Q: The target is a bacterial YCII-related domain-containing protein, with this sequence: MRFMMLMIPLGYENAPPDVQLDPERVAAMMRYNEALKDAGVLITLDGLHPPSMGARVSFATGVPVVTDGPFVEAKEVLGGYWMIEVASREEAIAWAKKCPASPNEIIEIRQVQEMSDFPPDVQQAAAGLEELKK

The starting binder is a nanobody, numbered sequentially along its chain: QLQLQESGPGLVKPSETLSLTCTVSGGSILTGGYLQSWIRQPPGKGLEWIGHIYSSRSTYYNPSLKNRVTISVDTSKNQFSLKLSSVTAADTAVYYCARLTSIMFAITSRGQGTLVTVSS

A: Every structure and outcome here is a computed prediction, with no experimental measurement behind it.

Q: The first round is I103L, in the binder's CDR3 loop, where Ile103 rests against the target's Pro9, Tyr12 and Gly79. How does it fare?

A: It is predicted to be strongly deleterious, and the binder can no longer be placed reliably on the target. Leucine matches isoleucine in size and hydrophobicity but branches farther from the backbone, so shape may matter here.

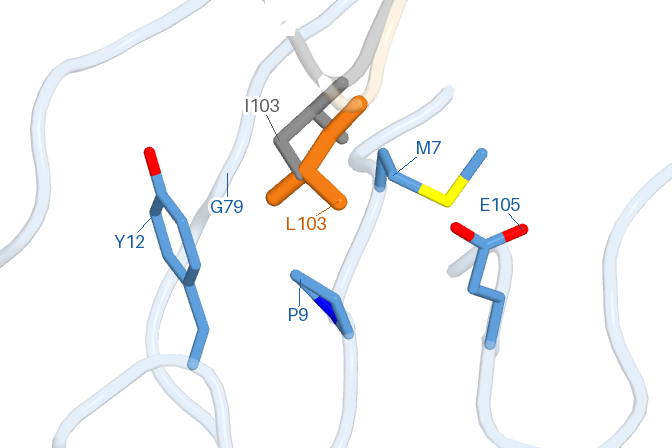
I103L is shown with the old side chain in gray, the new one in orange, and target residues Met7, Pro9, Tyr12, Gly79 and Glu105 in blue. Only one of the repeated predictions is pictured each time, with dashes for its possible hydrogen bonds; the text follows the consensus of the predictions, so the two can differ.

Q: Next door, Met104 contacts the target's Met7, Asp46, Gly80, Tyr81 and Trp82, and its backbone hydrogen-bonds to target Asn33. What about M104R?

A: That is expected to reduce affinity sharply. No dependable binding mode emerges, probably because a largely nonpolar pocket accommodates arginine's charge poorly.

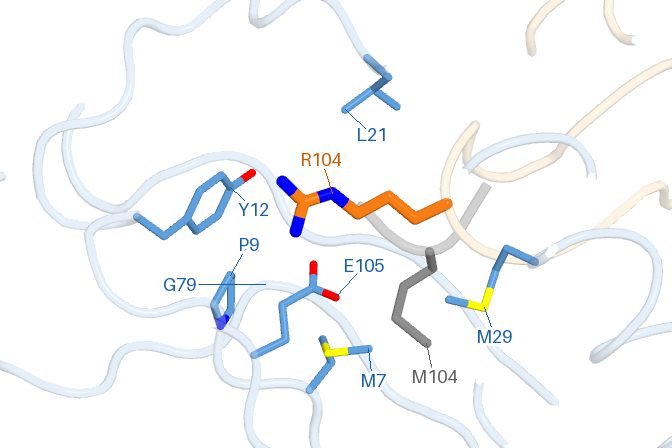
M104R is shown among target residues including Met7, Tyr12, Leu21 and Met29.

Q: Leu100, also in CDR3, leans on the target's Met30. What does L100Y do?

A: It is predicted to be very harmful, leaving the binder's position uncertain. The aromatic ring may be too bulky for the space that leucine fills.

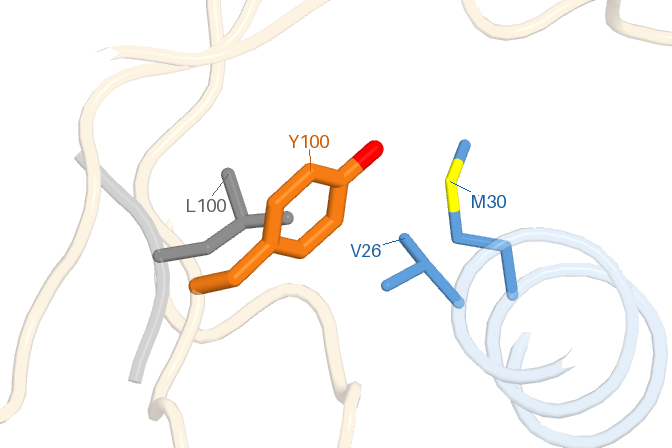
L100Y appears beside target Val26 and Met30.

Q: And T101L? The binder's Thr101 lies against target Gly47.

A: A large loss of affinity is expected, with no well-defined complex. Touching a glycine means lying close to the target's backbone, which may suit compact threonine better than leucine.

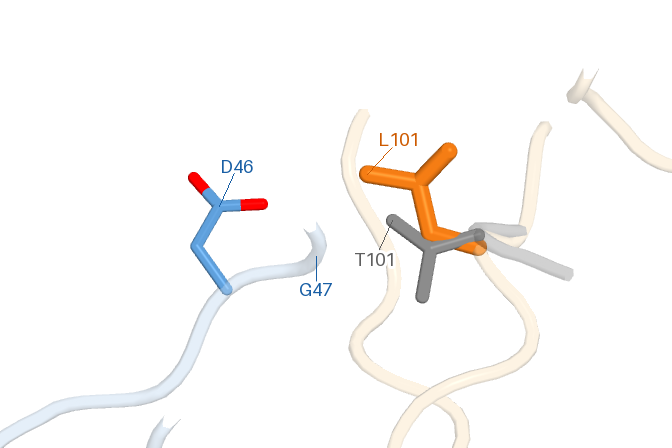
T101L is overlaid on the earlier design's pose, near target Asp46 and Gly47.

Q: Ser102 in CDR3 only grazes the target's Leu21. What happens with S102E?

A: The mutation is predicted to be neutral, so the starting design remains the running best. Glutamate just brushes target Tyr12 and Pro17, suggesting that neither side chain contributes much.

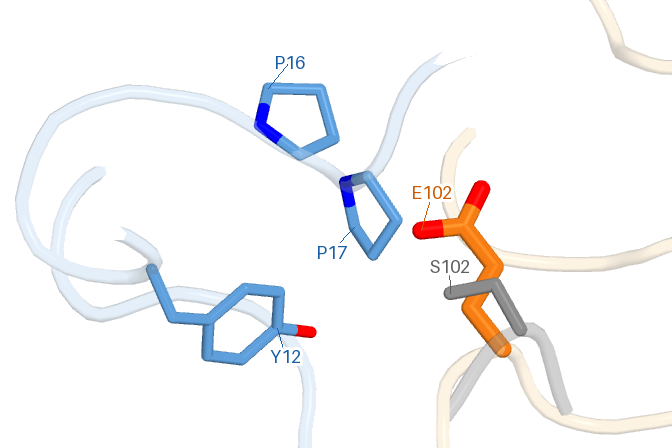
S102E is shown with target Tyr12, Pro16 and Pro17.

Q: I103H puts histidine where isoleucine meets the target's Pro9, Tyr12 and Gly79. What is the result?

A: It is predicted to be deleterious, though less so than leucine. The binder's placement is again unreliable. The polar imidazole ring may be a poor match for this patch, but there are no trustworthy contacts to confirm that.

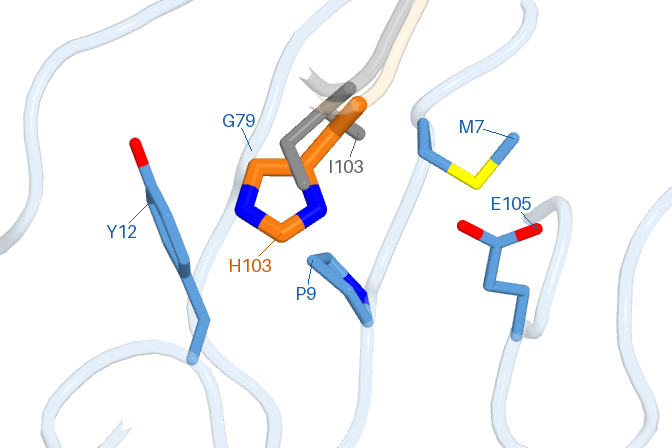
I103H is shown with target Met7, Pro9, Tyr12, Gly79 and Glu105.

Q: What if I103A trims that isoleucine, on the same patch, to a methyl group?

A: Affinity is expected to fall steeply, and no convincing complex forms. Alanine probably gives up the packing against target Pro9 and Tyr12 while offering nothing in exchange.

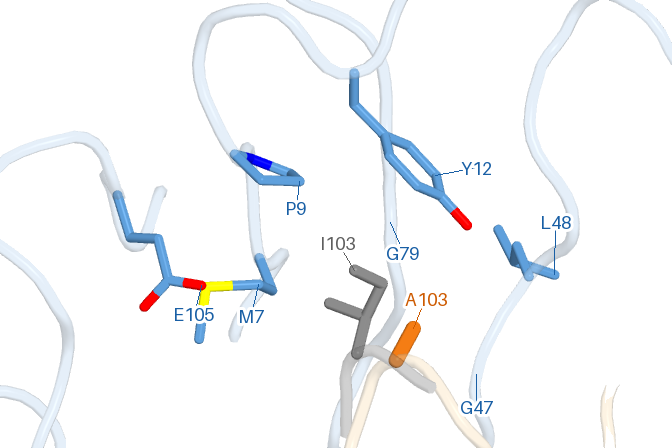
I103A appears among target residues including Pro9, Tyr12, Gly47 and Gly79.

Q: L100D replaces the binder's leucine beside target Met30 with aspartate. How does that compare?

A: It is predicted to be strongly harmful, and the binding mode becomes uncertain. A short, charged side chain is an unlikely partner for methionine. Together with the tyrosine result, this suggests a need for a medium-sized, nonpolar residue.

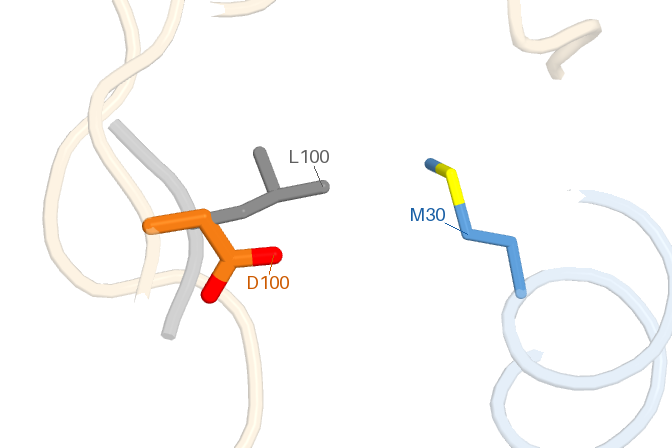
L100D is overlaid on the earlier design's pose, next to target Met30.

Q: How about I103Y, with tyrosine taking isoleucine's place against target Pro9, Tyr12 and Gly79?

A: This one is predicted to be harmless, but brings no gain and is not kept. Tyrosine retains those contacts, reaches target Met7 and hydrogen-bonds to target Glu105. Elsewhere, the backbone of binder Gly33 gains a hydrogen bond to target Asp18, while binder Ile39 leaves target Met30. Finding a polar partner may offset the cost of fitting a larger ring.

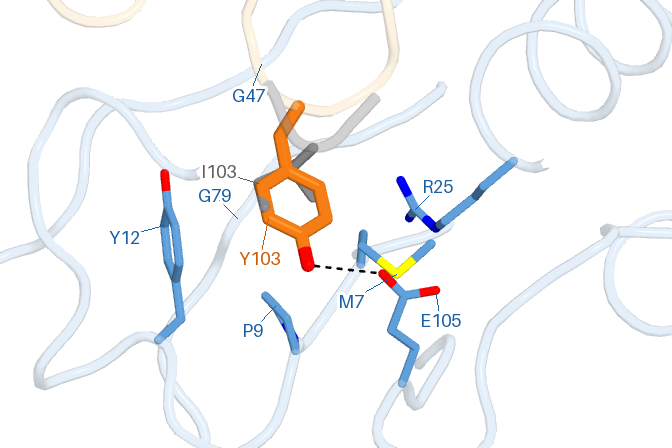
I103Y is shown among target residues including Met7, Pro9, Tyr12, Gly79 and Glu105.

Q: M104F swaps in phenylalanine for the methionine lodged among target Met7, Asp46, Gly80, Tyr81 and Trp82. What follows?

A: The swap is expected to reduce affinity greatly, and the binder has no reliable placement. Since arginine also fares badly, the pocket may need a side chain that is both nonpolar and flexible.

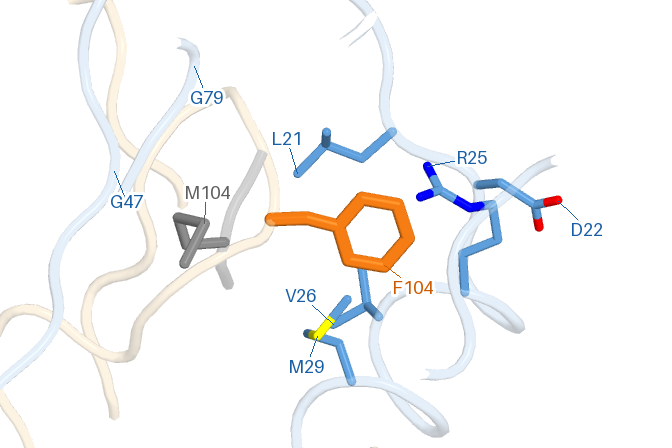
M104F appears with target residues including Leu21, Arg25, Val26 and Met29.

Q: In CDR2, Ser56 has no consistent contact with the target. What does S56H do?

A: It is predicted to be beneficial, and this variant becomes the running best. His56 makes no consistent contact either, so the contacts do not explain the gain.

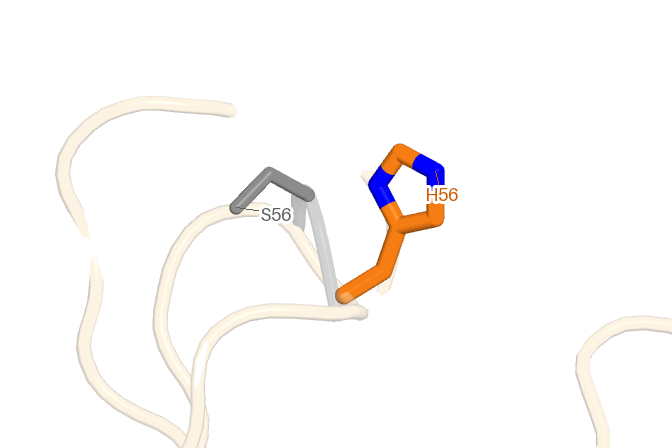
S56H is shown with the old binder overlaid on the new pose and no target residue near enough to draw.

Q: With His56 in place, the next round is Y60N. This CDR2 tyrosine touches the target's Leu21 and Pro23. How does asparagine do?

A: It is expected to enhance affinity, and joins S56H in the running best. Asn60 stays against target Pro23 and hydrogen-bonds to the backbone of Leu21. Binder Tyr54 now bonds to that backbone too, while binder Ser55 and the Gly33 backbone bond to target Asp18. Binder Ile39 loses its contact with target Met30. The smaller, polar residue may let CDR2 settle closer to this target loop.

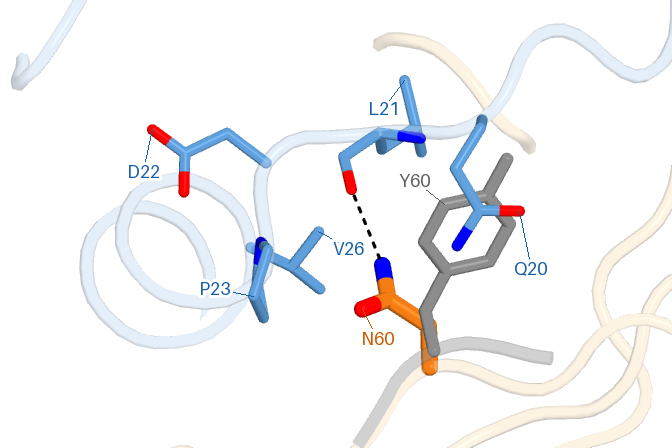
Y60N is shown with target Gln20, Leu21, Asp22, Pro23 and Val26.

Q: Besides its bond to Leu21, binder Tyr54 now lies against target Asp18 and Gln20. What about Y54P?

A: Proline is predicted to be harmful. It makes no lasting contact, binder Gly33 and Ser55 lose their bonds to target Asp18, and binder His52 leaves target Val26. Binder Leu35 and Ile39 pick up target Leu21 and Met30, respectively, but apparently cannot compensate. Proline removes both ring and hydroxyl, and may also distort CDR2.

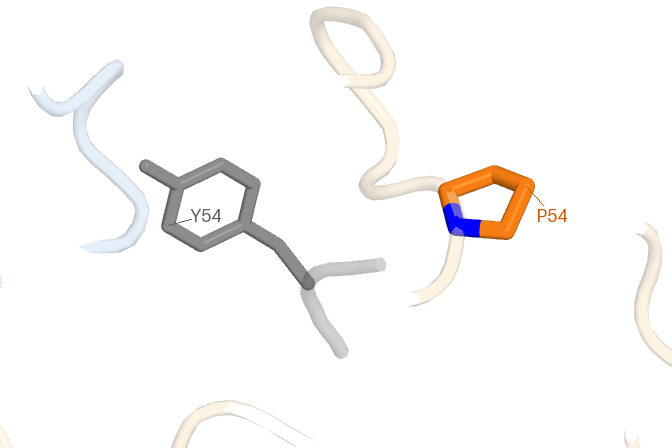
Y54P is shown with the old binder superimposed on the new pose and no target residue within drawing range.

Q: In CDR1, Gly33 hydrogen-bonds through its backbone to target Asp18. What comes of G33K?

A: The predicted effect is neutral, and the running best is unchanged. Lysine reaches target His49 and Met53, but the backbone bond disappears, as does a contact between binder Phe105 and target Met30. The gains and losses seem to cancel.

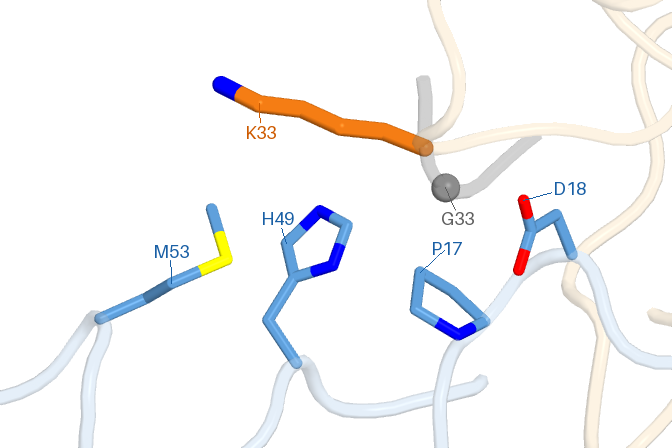
G33K appears with target Pro17, Asp18, His49 and Met53.

Q: And G33W, replacing that same Asp18-bonded glycine with tryptophan?

A: It is predicted to be helpful and is carried forward. Trp33 spreads across target Pro16, Pro17, His49, Pro50 and Met53. Its own backbone bond goes, but the backbones of binder Gly32 and Ser55 now bond to target Asp18, and binder Leu35 meets target Leu21. Binder His52 loses its contact with target Val26, and binder His56 and Thr59 lose hydrogen bonds to target Asp18 and Gln20, respectively. The broad, flat ring probably covers this proline-rich surface better than lysine's slender chain can.

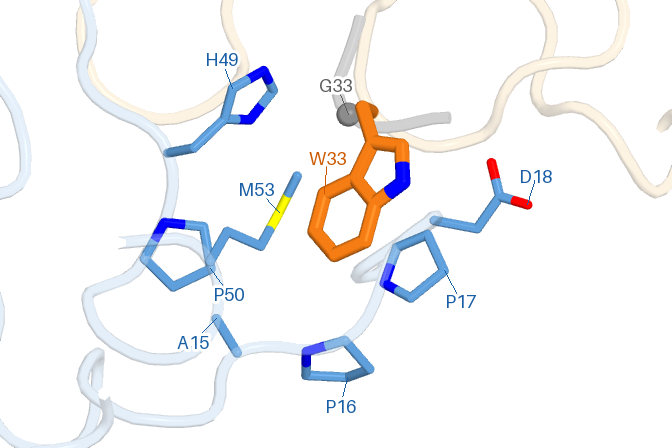
G33W is shown among target residues including Pro16, Pro17, His49, Pro50 and Met53.

Q: In this running best, Ile103 still touches target Pro9, Tyr12 and Gly79. How does I103T fare?

A: It is predicted to be neutral, so isoleucine stays. Threonine loses target Pro9 but keeps Tyr12 and hydrogen-bonds to the backbone of Gly79. As with tyrosine, a new hydrogen bond may make up for altered packing, although the other mutations at this position were made in the starting design.

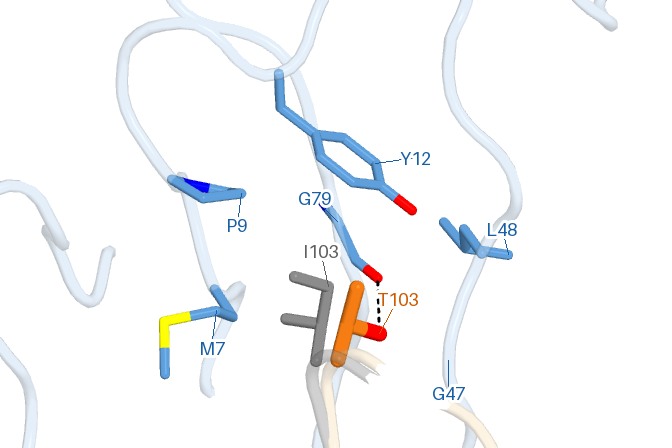
I103T appears with target residues including Met7, Pro9, Tyr12 and Gly79.

Q: T101Y puts tyrosine where the binder's threonine meets target Gly47. What is the effect?

A: It is expected to reduce affinity. Tyr101 still touches Gly47, but binder Tyr34 loses both its packing and its hydrogen bond with target His49. The larger residue may push its neighbors out of place, which would also fit the leucine result.

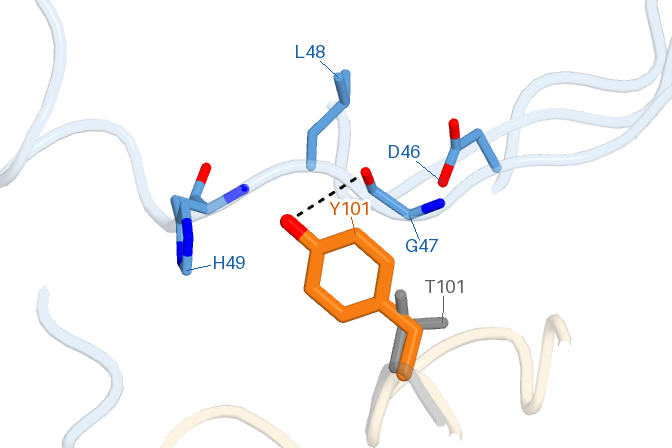
T101Y is shown with target Asp46, Gly47, Leu48 and His49.

Q: Y54F removes the hydroxyl from binder Tyr54, which contacts target Asp18 and Gln20 and bonds to the Leu21 backbone. What happens?

A: The mutation is predicted to be deleterious and is not kept. Phe54 holds on only to Asp18. Binder Gly32 loses its bond to that aspartate, binder Trp33 trades target Pro16 and Pro17 for Ala15, and binder His52 regains target Val26. Taken with the proline result, this suggests that the hydroxyl helps align the target loop with both CDR1 and CDR2.

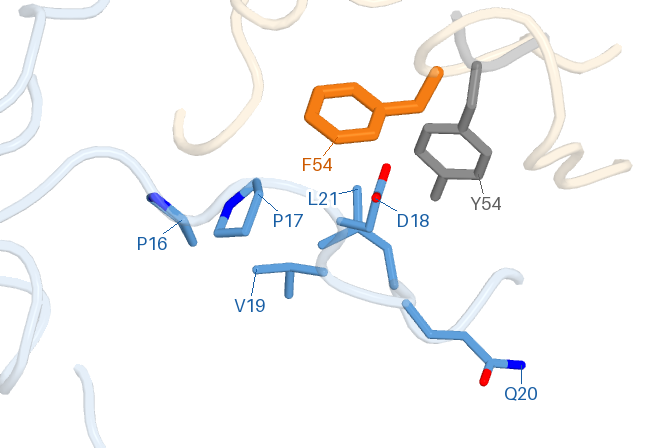
Y54F is shown alongside target residues Pro16 through Leu21.

Q: Which design is best overall?

A: The one carrying G33W, S56H and Y60N, which together are expected to enhance affinity greatly over the start and give a confidently modelled interface. Its sequence is: QLQLQESGPGLVKPSETLSLTCTVSGGSILTGWYLQSWIRQPPGKGLEWIGHIYSHRSTNYNPSLKNRVTISVDTSKNQFSLKLSSVTAADTAVYYCARLTSIMFAITSRGQGTLVTVSS

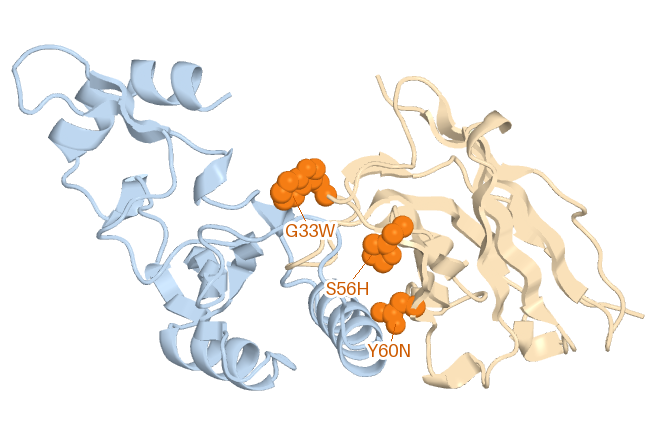
The whole final complex is shown with the target in pale blue, the binder in pale orange and the side chains that differ from the start as orange spheres.

Q: What does this target want from a binder?

A: The predictions favor a closely fitted CDR3: medium-sized, nonpolar Leu100, compact Thr101 against target Gly47, and flexible Met104 in the pocket around target Met7, Tyr81 and Trp82. Binder position 103 suits isoleucine, and tolerates tyrosine or threonine, each of which finds a hydrogen bond. Binder Phe105 and framework Trp49 cover the target helix around Val26, and binder Tyr34 holds target His49, though no mutation tests these directly.

In CDR1 and CDR2, the predictions favor engaging the target loop from Pro16 to Leu21, with a broad aromatic residue at binder position 33, and with Tyr54 and a small, polar Asn60 hydrogen-bonding to the loop's backbone. Histidine is favored at binder position 56, for unclear reasons.

On the binder, they argue against charged or aromatic replacements at 100 and 104, larger residues at 101, leucine, alanine or histidine at 103, and losing the hydroxyl at 54.